Scientist: The target is a bacterial nucleotidyltransferase domain-containing protein.

Target sequence: MSHKKDEIISLLKDFFQVRGDSYQIDMAFLYGSQAGGYPRGDSDVDVAVLFLPNQENEDVIFKRVTEISLSLSGILGKDVNLLVLDRDFKRPMLQYNAIVLGIPVFIRGFDSYIGLYLEALYQMEDFSLFGIEWQLTISERRLKGDFNG

Starting minibinder: MSKKQRRPYLKLRALKGLAERVLDYFPNISESNKKELEEIMEELSKGEEETKKAKSDEEIDKMKKVSKELEKKLLDVVKKIKKEQ

Backbone model:
């Protein structure tokens, strides 16, 4: 059951249009080889989701991720890898690949999407610049919040 | 492409990607704003090509400035498009 890129995108858009609210999804993206290149014949489908901000524990997130992954795998006839995005950008390269290089398949609000897109871009700039400035500013800043210096 | 070229190049590509998403998302863009957006997209494409060819630190620094200017232009036109909705 091999689907072409346009079919995968359409099926993902349909799924998230119907299920996005029940899973409290803010945005979703197709990324990886299916989004950016010529996928190998049996390539997995990489899908990223951002959930609406709320008080979600890991068990609830795990259950949603599992249900979404299984549902999409059944629909697409391919293995689906689901990435959960975070607003803290703990994995800036991976999130850039999903948000900027990927294809949006669900957007609840375009303002939120623009903000996330720009943040992903700024994190990549700051990751490189932070690497340089990190060496220069660590002794002065050493101090704030979730530093992992 | 060198490490130094990659940052302005990737930024220019990302900004063009955002412009494309704006065109796809908003069904009703005035002719003047659509033209402005498309001109910005053309400037972004030209910047990508110039950045690929850039060899000196001066040329790369120029492209960093260009990317900042085009980012501002893009966000300004997106604000106008949003207000038209």
């Amino acid at each position: 059951m091999s689907h072409k890129k346009d079919e995968i995108i359409s099926l993902l858009k349909d799924f998230f249009q119907v299920r996005g609210d029940s899973y409290q999804i803010d945005m979703a993206f197709l990324y990886g080889s299916q989004a950016g290149g010529y996928p190998r014949g049996d390539s997995d489908v990489d899908v990223a989701v951002l959930f609406l901000p709320n008080q979600e524990n890991e068990d609830v997130i795990f259950k949603r991720v599992t249900e979404i992954s299984l549902s999409l795998s059944g629909i697409l006839g391919k293995d689906v890898n689901l990435l959960v995005l975070d607003r803290d950008f703990k994995r800036p390269m991976l999130q850039y690949n999903a948000i900027v290089l990927g294809i949006p398949v669900f957007i609840r609000g375009f303002d939120s999407y623009i903000g996330l897109y720009l943040e992903a871009l700024y994190q990549m700039e700051d990751f490189s610049l932070f690497g340089i400035e990190w060496q220069l500013t660590i002794s002065e800043r050493r101090l704030k919040g979730d530093f992992n210096g | 492409m060198s490490k130094k070229q990659r940052r302005p190049y990737l930024k220019l590509r990302a900004l063009k990607g955002l412009a494309e998403r704006v065109l796809d998302y908003f069904p009703n863009i005035s002719e003047s704003n659509k033209k402005e957006l498309e001109e910005i997209m053309e400037e972004l494409s030209k910047g990508e090509e110039e950045t690929k060819k850039a060899k000196s630190d001066e040329e790369i620094d120029k492209m960093k400035k260009v990317s900042k200017e085009l980012e501002k232009k893009l966000l300004d036109v997106v604000k106008k498009i949003k207000k038209e909705q």

Colleague: However plausible they seem, all the structures and binding effects here are computed, not measured.

Scientist: Is the mutant with L44I and K64R better than the starting binder, worse, or a tie?

Colleague: Better, by prediction, so it becomes the parent sequence. Binder position 44 is in helix 2 and position 64 in helix 3, and neither holds a steady target contact before or after. The binder's K3 gains packing against the target's I132, but the contacts don't really explain the improvement.

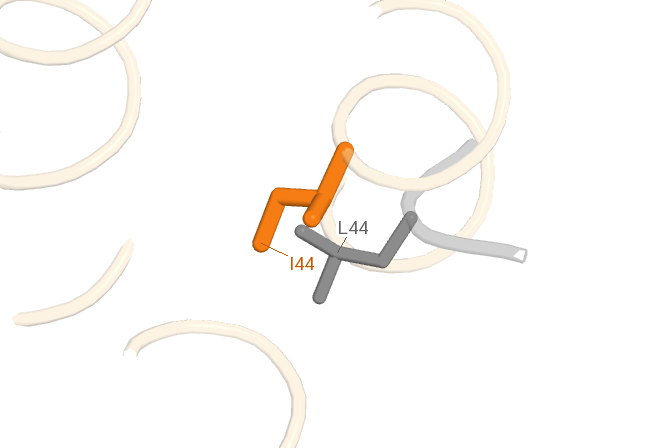
L44I, with no target residue near enough to draw; in the close-ups, old side chains are gray, new ones orange and target residues blue. Each close-up shows one of several predicted models, with close polar atoms joined by dashes; some don't hold up in repeat predictions, and the text doesn't count them.

Scientist: Does L15M improve recognition of the target?

Colleague: No, predicted recognition worsens. In binder helix 1, L15 only grazes the target's L121, while methionine finds no lasting contact, and the binder's K3 leaves I132. Branched leucine may support the helix better than flexible methionine does.

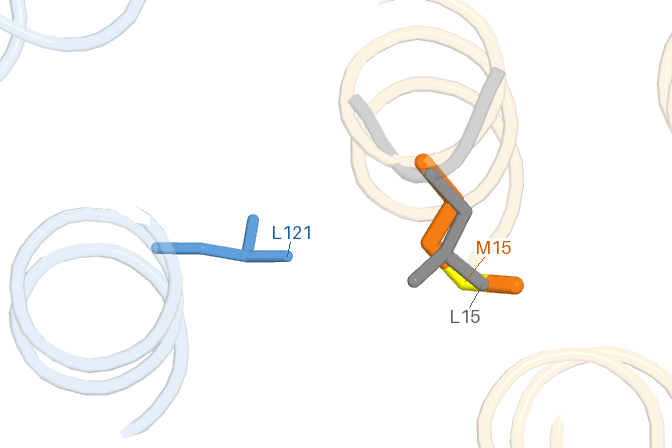
L15M beside the target's L121.

Scientist: Can you tell me whether A14Y with G17F improves affinity?

Colleague: No, predicted affinity drops sharply. Both sit in helix 1, where A14 packs against the target's L121 and its backbone hydrogen-bonds to Y117. Tyrosine keeps those contacts and adds the target's V100, L101 and S139. G17 merely brushes Y117, whereas phenylalanine reaches S139, R142 and L143. Despite further gains nearby, the binder loses K11's packing on L121 and L18's backbone hydrogen bond to Y117. I infer that the two rings keep the helix from seating closely.

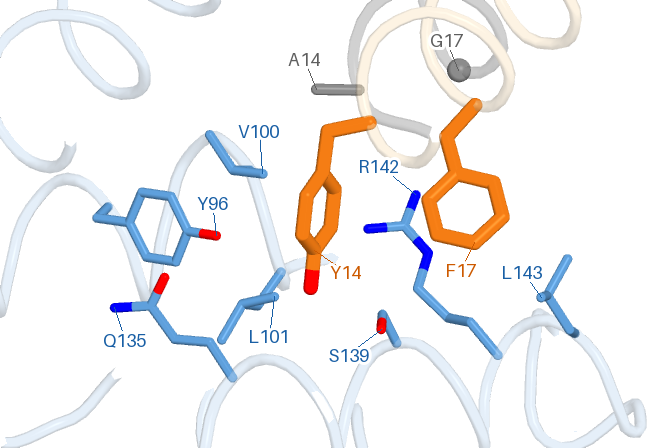
A14Y and G17F among target residues including V100, L101, S139, R142 and L143.

Scientist: If we make A14V and G17A, do we lose affinity?

Colleague: Yes, predicted affinity falls. Valine keeps the contacts of A14 and adds packing with the target's V100 and Y117, while alanine at 17 only skims Y117 and L143. The backbone hydrogen bond from the binder's L18 to Y117 disappears again. Even modest extra bulk seems unwelcome, though neither mutant separates position 14 from 17.

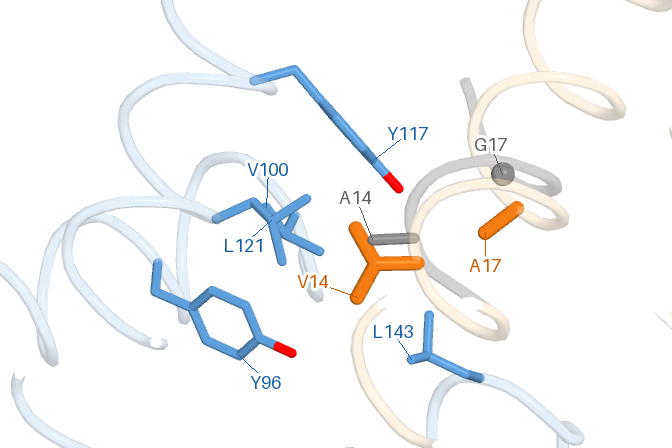
A14V and G17A with the target's Y96, V100, Y117, L121 and L143.

Scientist: Is it true that the R7E mutant binds more poorly than the parent sequence?

Colleague: No, predicted binding is comparable. R7, early in helix 1, lies loosely against the target's E125 and S128. The binder shifts position, and glutamate lies just as loosely against S128 and F130. Reversing the charge probably costs little because this arginine has no firm partner. The parent sequence stays.

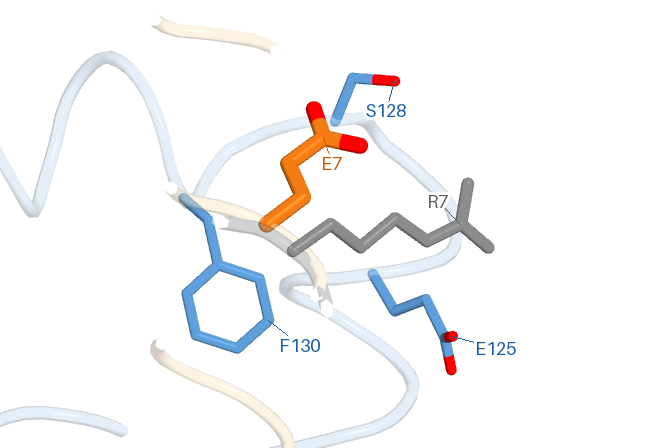
R7E near the target's E125, S128 and F130.

Scientist: How would you tag K3L with R7K: better, worse or tie?

Colleague: A predicted tie, so neither is kept. At the start of helix 1, leucine retains K3's packing against the target's I132 and adds L136. Lysine at 7 settles against the target's E125 and L129, which is more than arginine manages. These extra contacts bring no evident benefit.

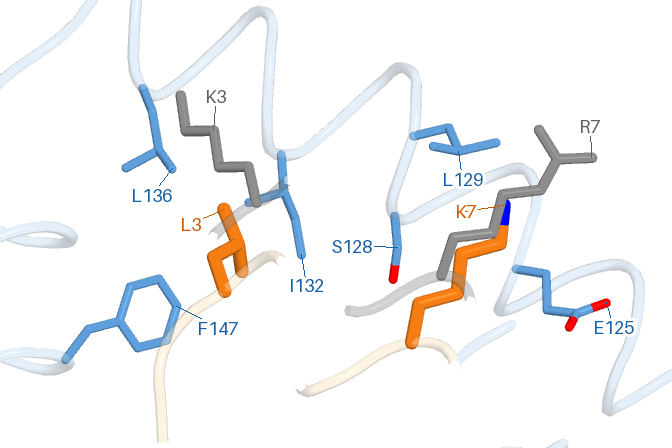
K3L and R7K with target residues including E125, L129, I132 and L136.

Scientist: Does K11R give better recognition?

Colleague: Yes, predicted recognition improves, and this is the new parent sequence. K11, in helix 1, packs against the target's L121 and E125 and forms a salt bridge with E125. Arginine keeps the bridge and packs against Y122 instead. The binder's R7 also gains packing on E125 and a salt bridge to D126, and its L10 meets Y96. Arginine's broad, flat charged group plausibly suits a site where an acid adjoins an aromatic ring.

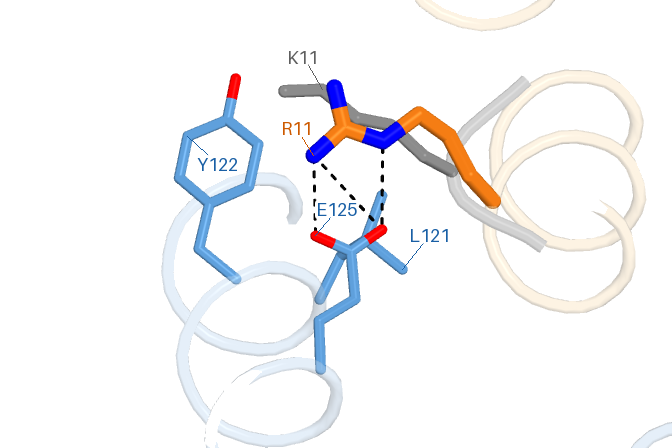
K11R with the target's L121, Y122 and E125.

Scientist: Would Y25H together with E71K raise affinity?

Colleague: No, predicted affinity drops. At the end of helix 1, histidine packs against the target's F110 as tyrosine does. In helix 3, E71 packs against the target's Y122 and hydrogen-bonds to it, but lysine gives up both and rests on L118. The binder's R7 also loses its bridge to D126. Lysine cannot accept a hydrogen bond from tyrosine's hydroxyl, which may matter, although histidine could share the blame.

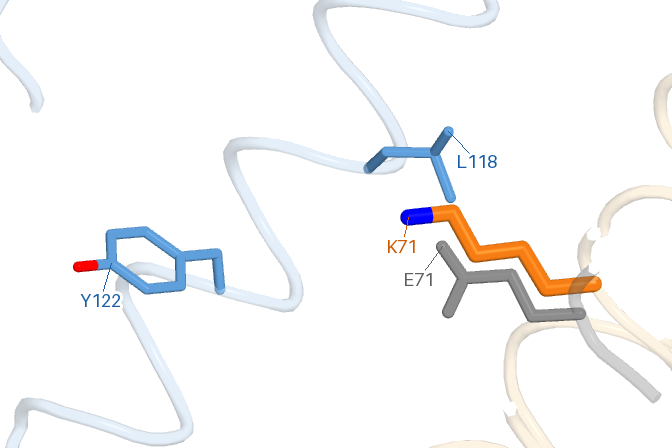
E71K with the target's L118 and Y122.

Scientist: Does R7H cost us affinity?

Colleague: No, affinity is predicted to hold, and the parent sequence stands. In it, R7 hydrogen-bonds to the backbone of the target's E125 and forms a salt bridge with D126. Histidine only grazes Q135. However, the binder shifts, and its R6 takes over the bridge and the packing on E125, which may compensate.

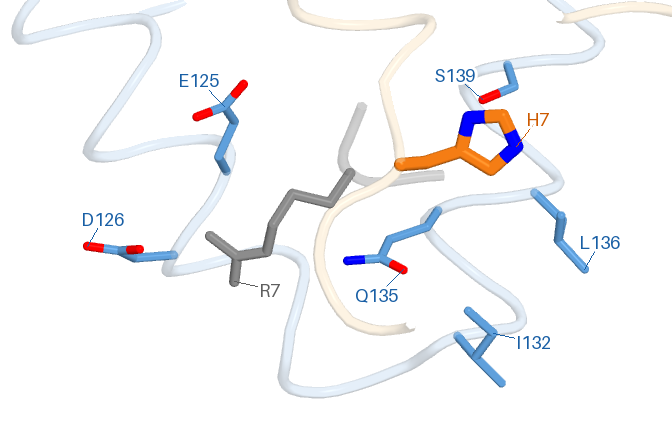
R7H with target residues including E125, D126 and Q135.

Scientist: Would you expect the K3E mutant to bind more poorly?

Colleague: No, modelled binding is comparable, and we keep lysine. K3 now has only glancing contact with the target's L129 and E133, while glutamate packs against L129. With both leucine and glutamate tolerated, this tip of the binder appears to contribute little.

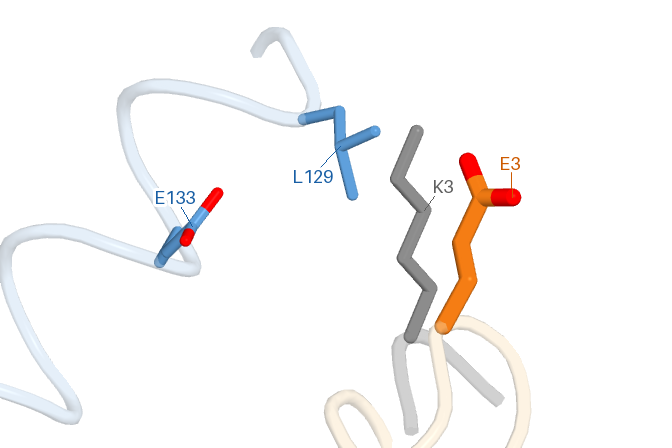
K3E near the target's L129 and E133.

Scientist: Better, worse or tie for R11L with E71F?

Colleague: Far worse, in the prediction. The binder's R11 loses its salt bridge to the target's E125, E71 loses its hydrogen bond to Y122, and both give up packing on Y122. The binder moves, with leucine landing on the target's F130 and phenylalanine on W134. The polar pair probably helps fix the binder's placement in a way hydrophobic side chains cannot, though their separate shares are unknown.

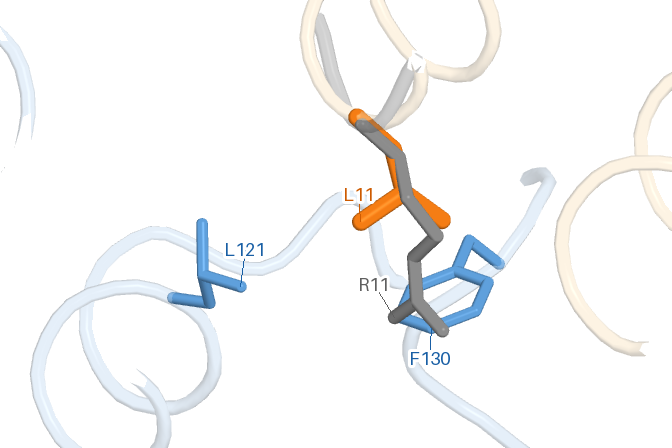
R11L with the target's L121 and F130, the old binder laid onto the new pose.

Scientist: Is the target recognized any better with R13L?

Colleague: No, predicted recognition is unaffected. R13, in helix 1, hardly meets the target's S139 and L143, whereas leucine packs against S139, E140 and K144. The binder's Y9 gains a hydrogen bond to E140, and its E48 and E49 form salt bridges with K144. These lie outside the main site and apparently add little, so the substitution is left behind.

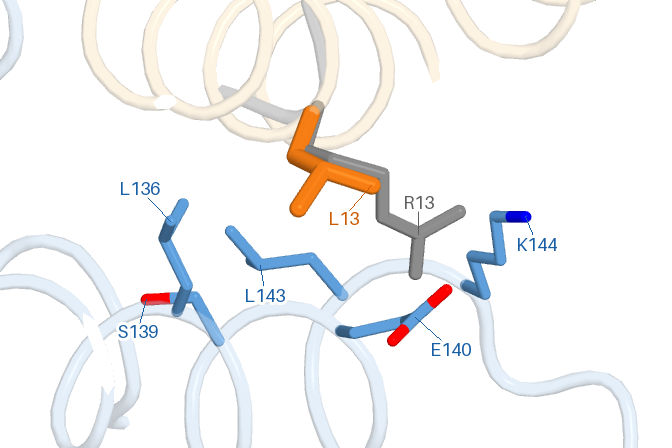
R13L with target residues including S139, E140, L143 and K144.

Scientist: What about V22I with V78I: does affinity improve?

Colleague: Yes, predicted affinity improves, and both enter the parent sequence. In helix 1, V22 packs against the target's F110, and isoleucine reaches I114 too. In helix 3, V78 just brushes I114, while isoleucine packs against both. The binder's L18 gains L118, and its Y25 packs on P104 and hydrogen-bonds to that residue's backbone, although R7's salt bridge and L10's packing on Y96 and L121 go. An extra carbon on each side chain likely fills space over this hydrophobic patch, but neither substitution can be credited alone.

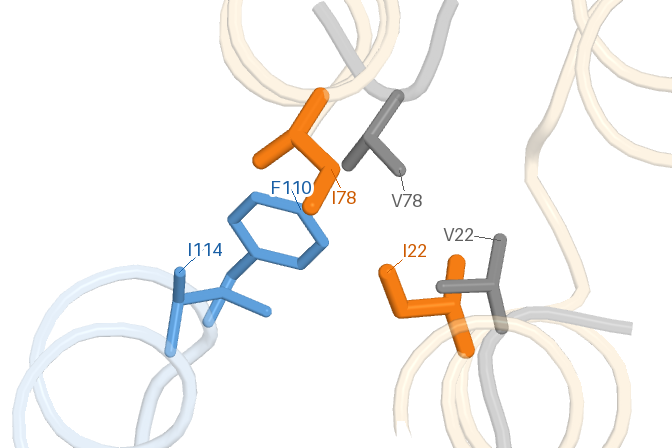
V22I and V78I with the target's F110 and I114.

Scientist: Do we lose affinity with R6G and Y9R?

Colleague: Yes, computed affinity falls. Neither helix 1 position makes steady target contact, before or after. The binder's L10 and R11 gain packing on the target's L121, but L18 loses L118, R21 loses Y113 and I22 loses I114. Glycine may loosen the helix, though the contacts don't establish a cause.

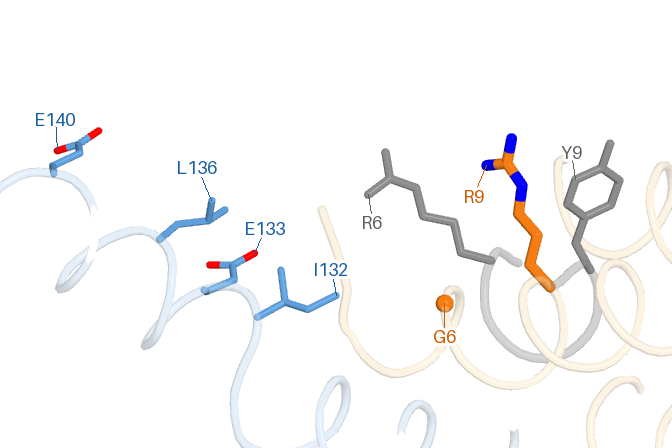
R6G and Y9R with the target's I132, E133, L136 and E140.

Scientist: Is the E71Q mutant a weaker binder than the parent sequence?

Colleague: No, predicted binding is comparable, so glutamate stays. Glutamine keeps the hydrogen bond to the target's Y122 but not the packing, and the binder's L18, R21 and Y25 rearrange some contacts. This suggests that position 71 needs hydrogen bonding more than charge, consistent with the poorer lysine and phenylalanine mutants, which both lack that bond.

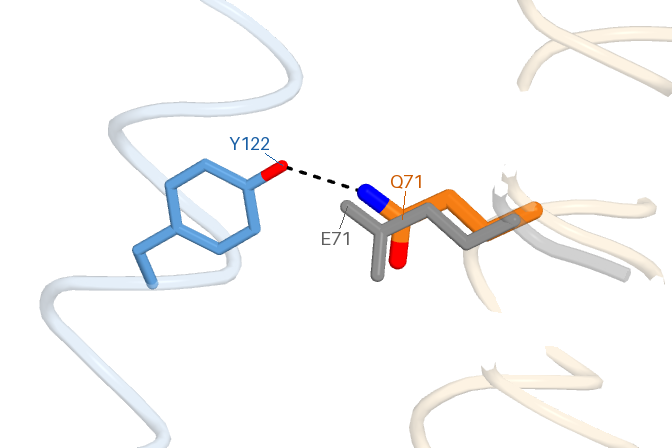
E71Q with the target's Y122.

Scientist: And which tag does R21Y get?

Colleague: Worse, as modelled. R21, in helix 1, packs against the target's P104 and Y113 and hydrogen-bonds to the backbone of G102. Tyrosine keeps the packing but loses the bond. The binder shifts, and although its L10 gains contacts, L18 leaves L118, I22 leaves I114, and Y25 loses its hydrogen bond to P104. Arginine's long reach to the target backbone seems to act as an anchor.

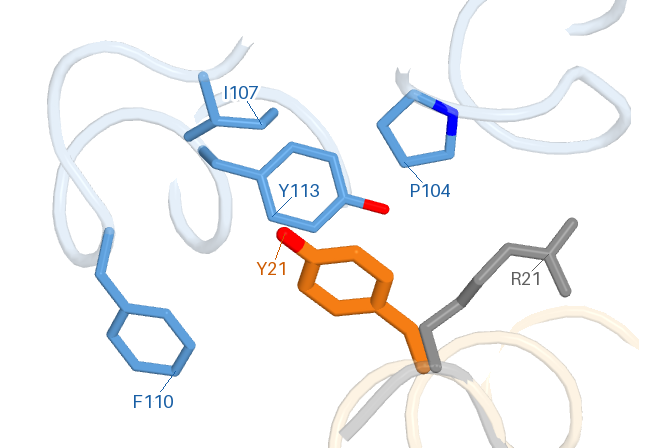
R21Y with the target's P104, I107, F110 and Y113, the old binder laid onto the new pose.

Scientist: Which design is best overall?

Colleague: The one carrying K11R, V22I, L44I, K64R and V78I. It is predicted to be far better than the start, with a confidently modelled interface.

Final sequence: MSKKQRRPYLRLRALKGLAERILDYFPNISESNKKELEEIMEEISKGEEETKKAKSDEEIDKMRKVSKELEKKLLDVIKKIKKEQ

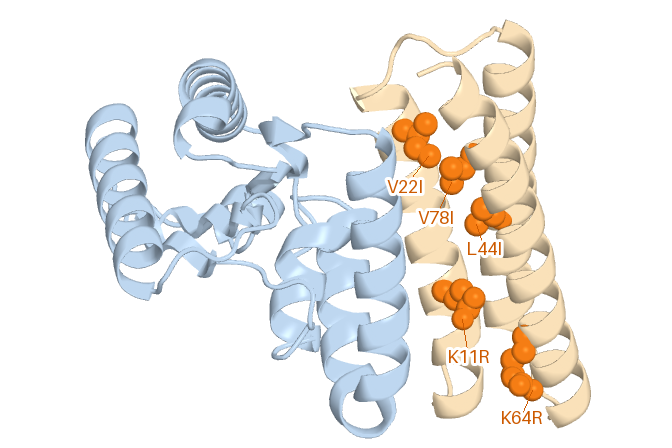
The final complex, with the target pale blue, the binder pale orange and side chains that differ from the start as orange spheres.

Scientist: So what does this target want from a binder?

Colleague: The predictions favor hydrophobic side chains from helices 1 and 3 over the target's F110, I114, Y117 and L118. Isoleucines at binder positions 22 and 78 do this alongside L18, F26, L75 and I81, while Y25 covers the target's P104 and I107.

They also favor polar anchors around that patch: arginine at binder position 11 for the target's E125, arginine at 21 for the G102 backbone, and glutamate or glutamine at 71 for Y122. The binder's K82 pairs with D111, though it is never varied.

Keep binder positions 14 and 17 small, preserving the backbone hydrogen bonds from A14 and L18 to the target's Y117, and retain leucine at 15. Avoid trading the polar anchors for hydrophobic groups, and expect little from extra contacts at binder positions 3, 7 and 13.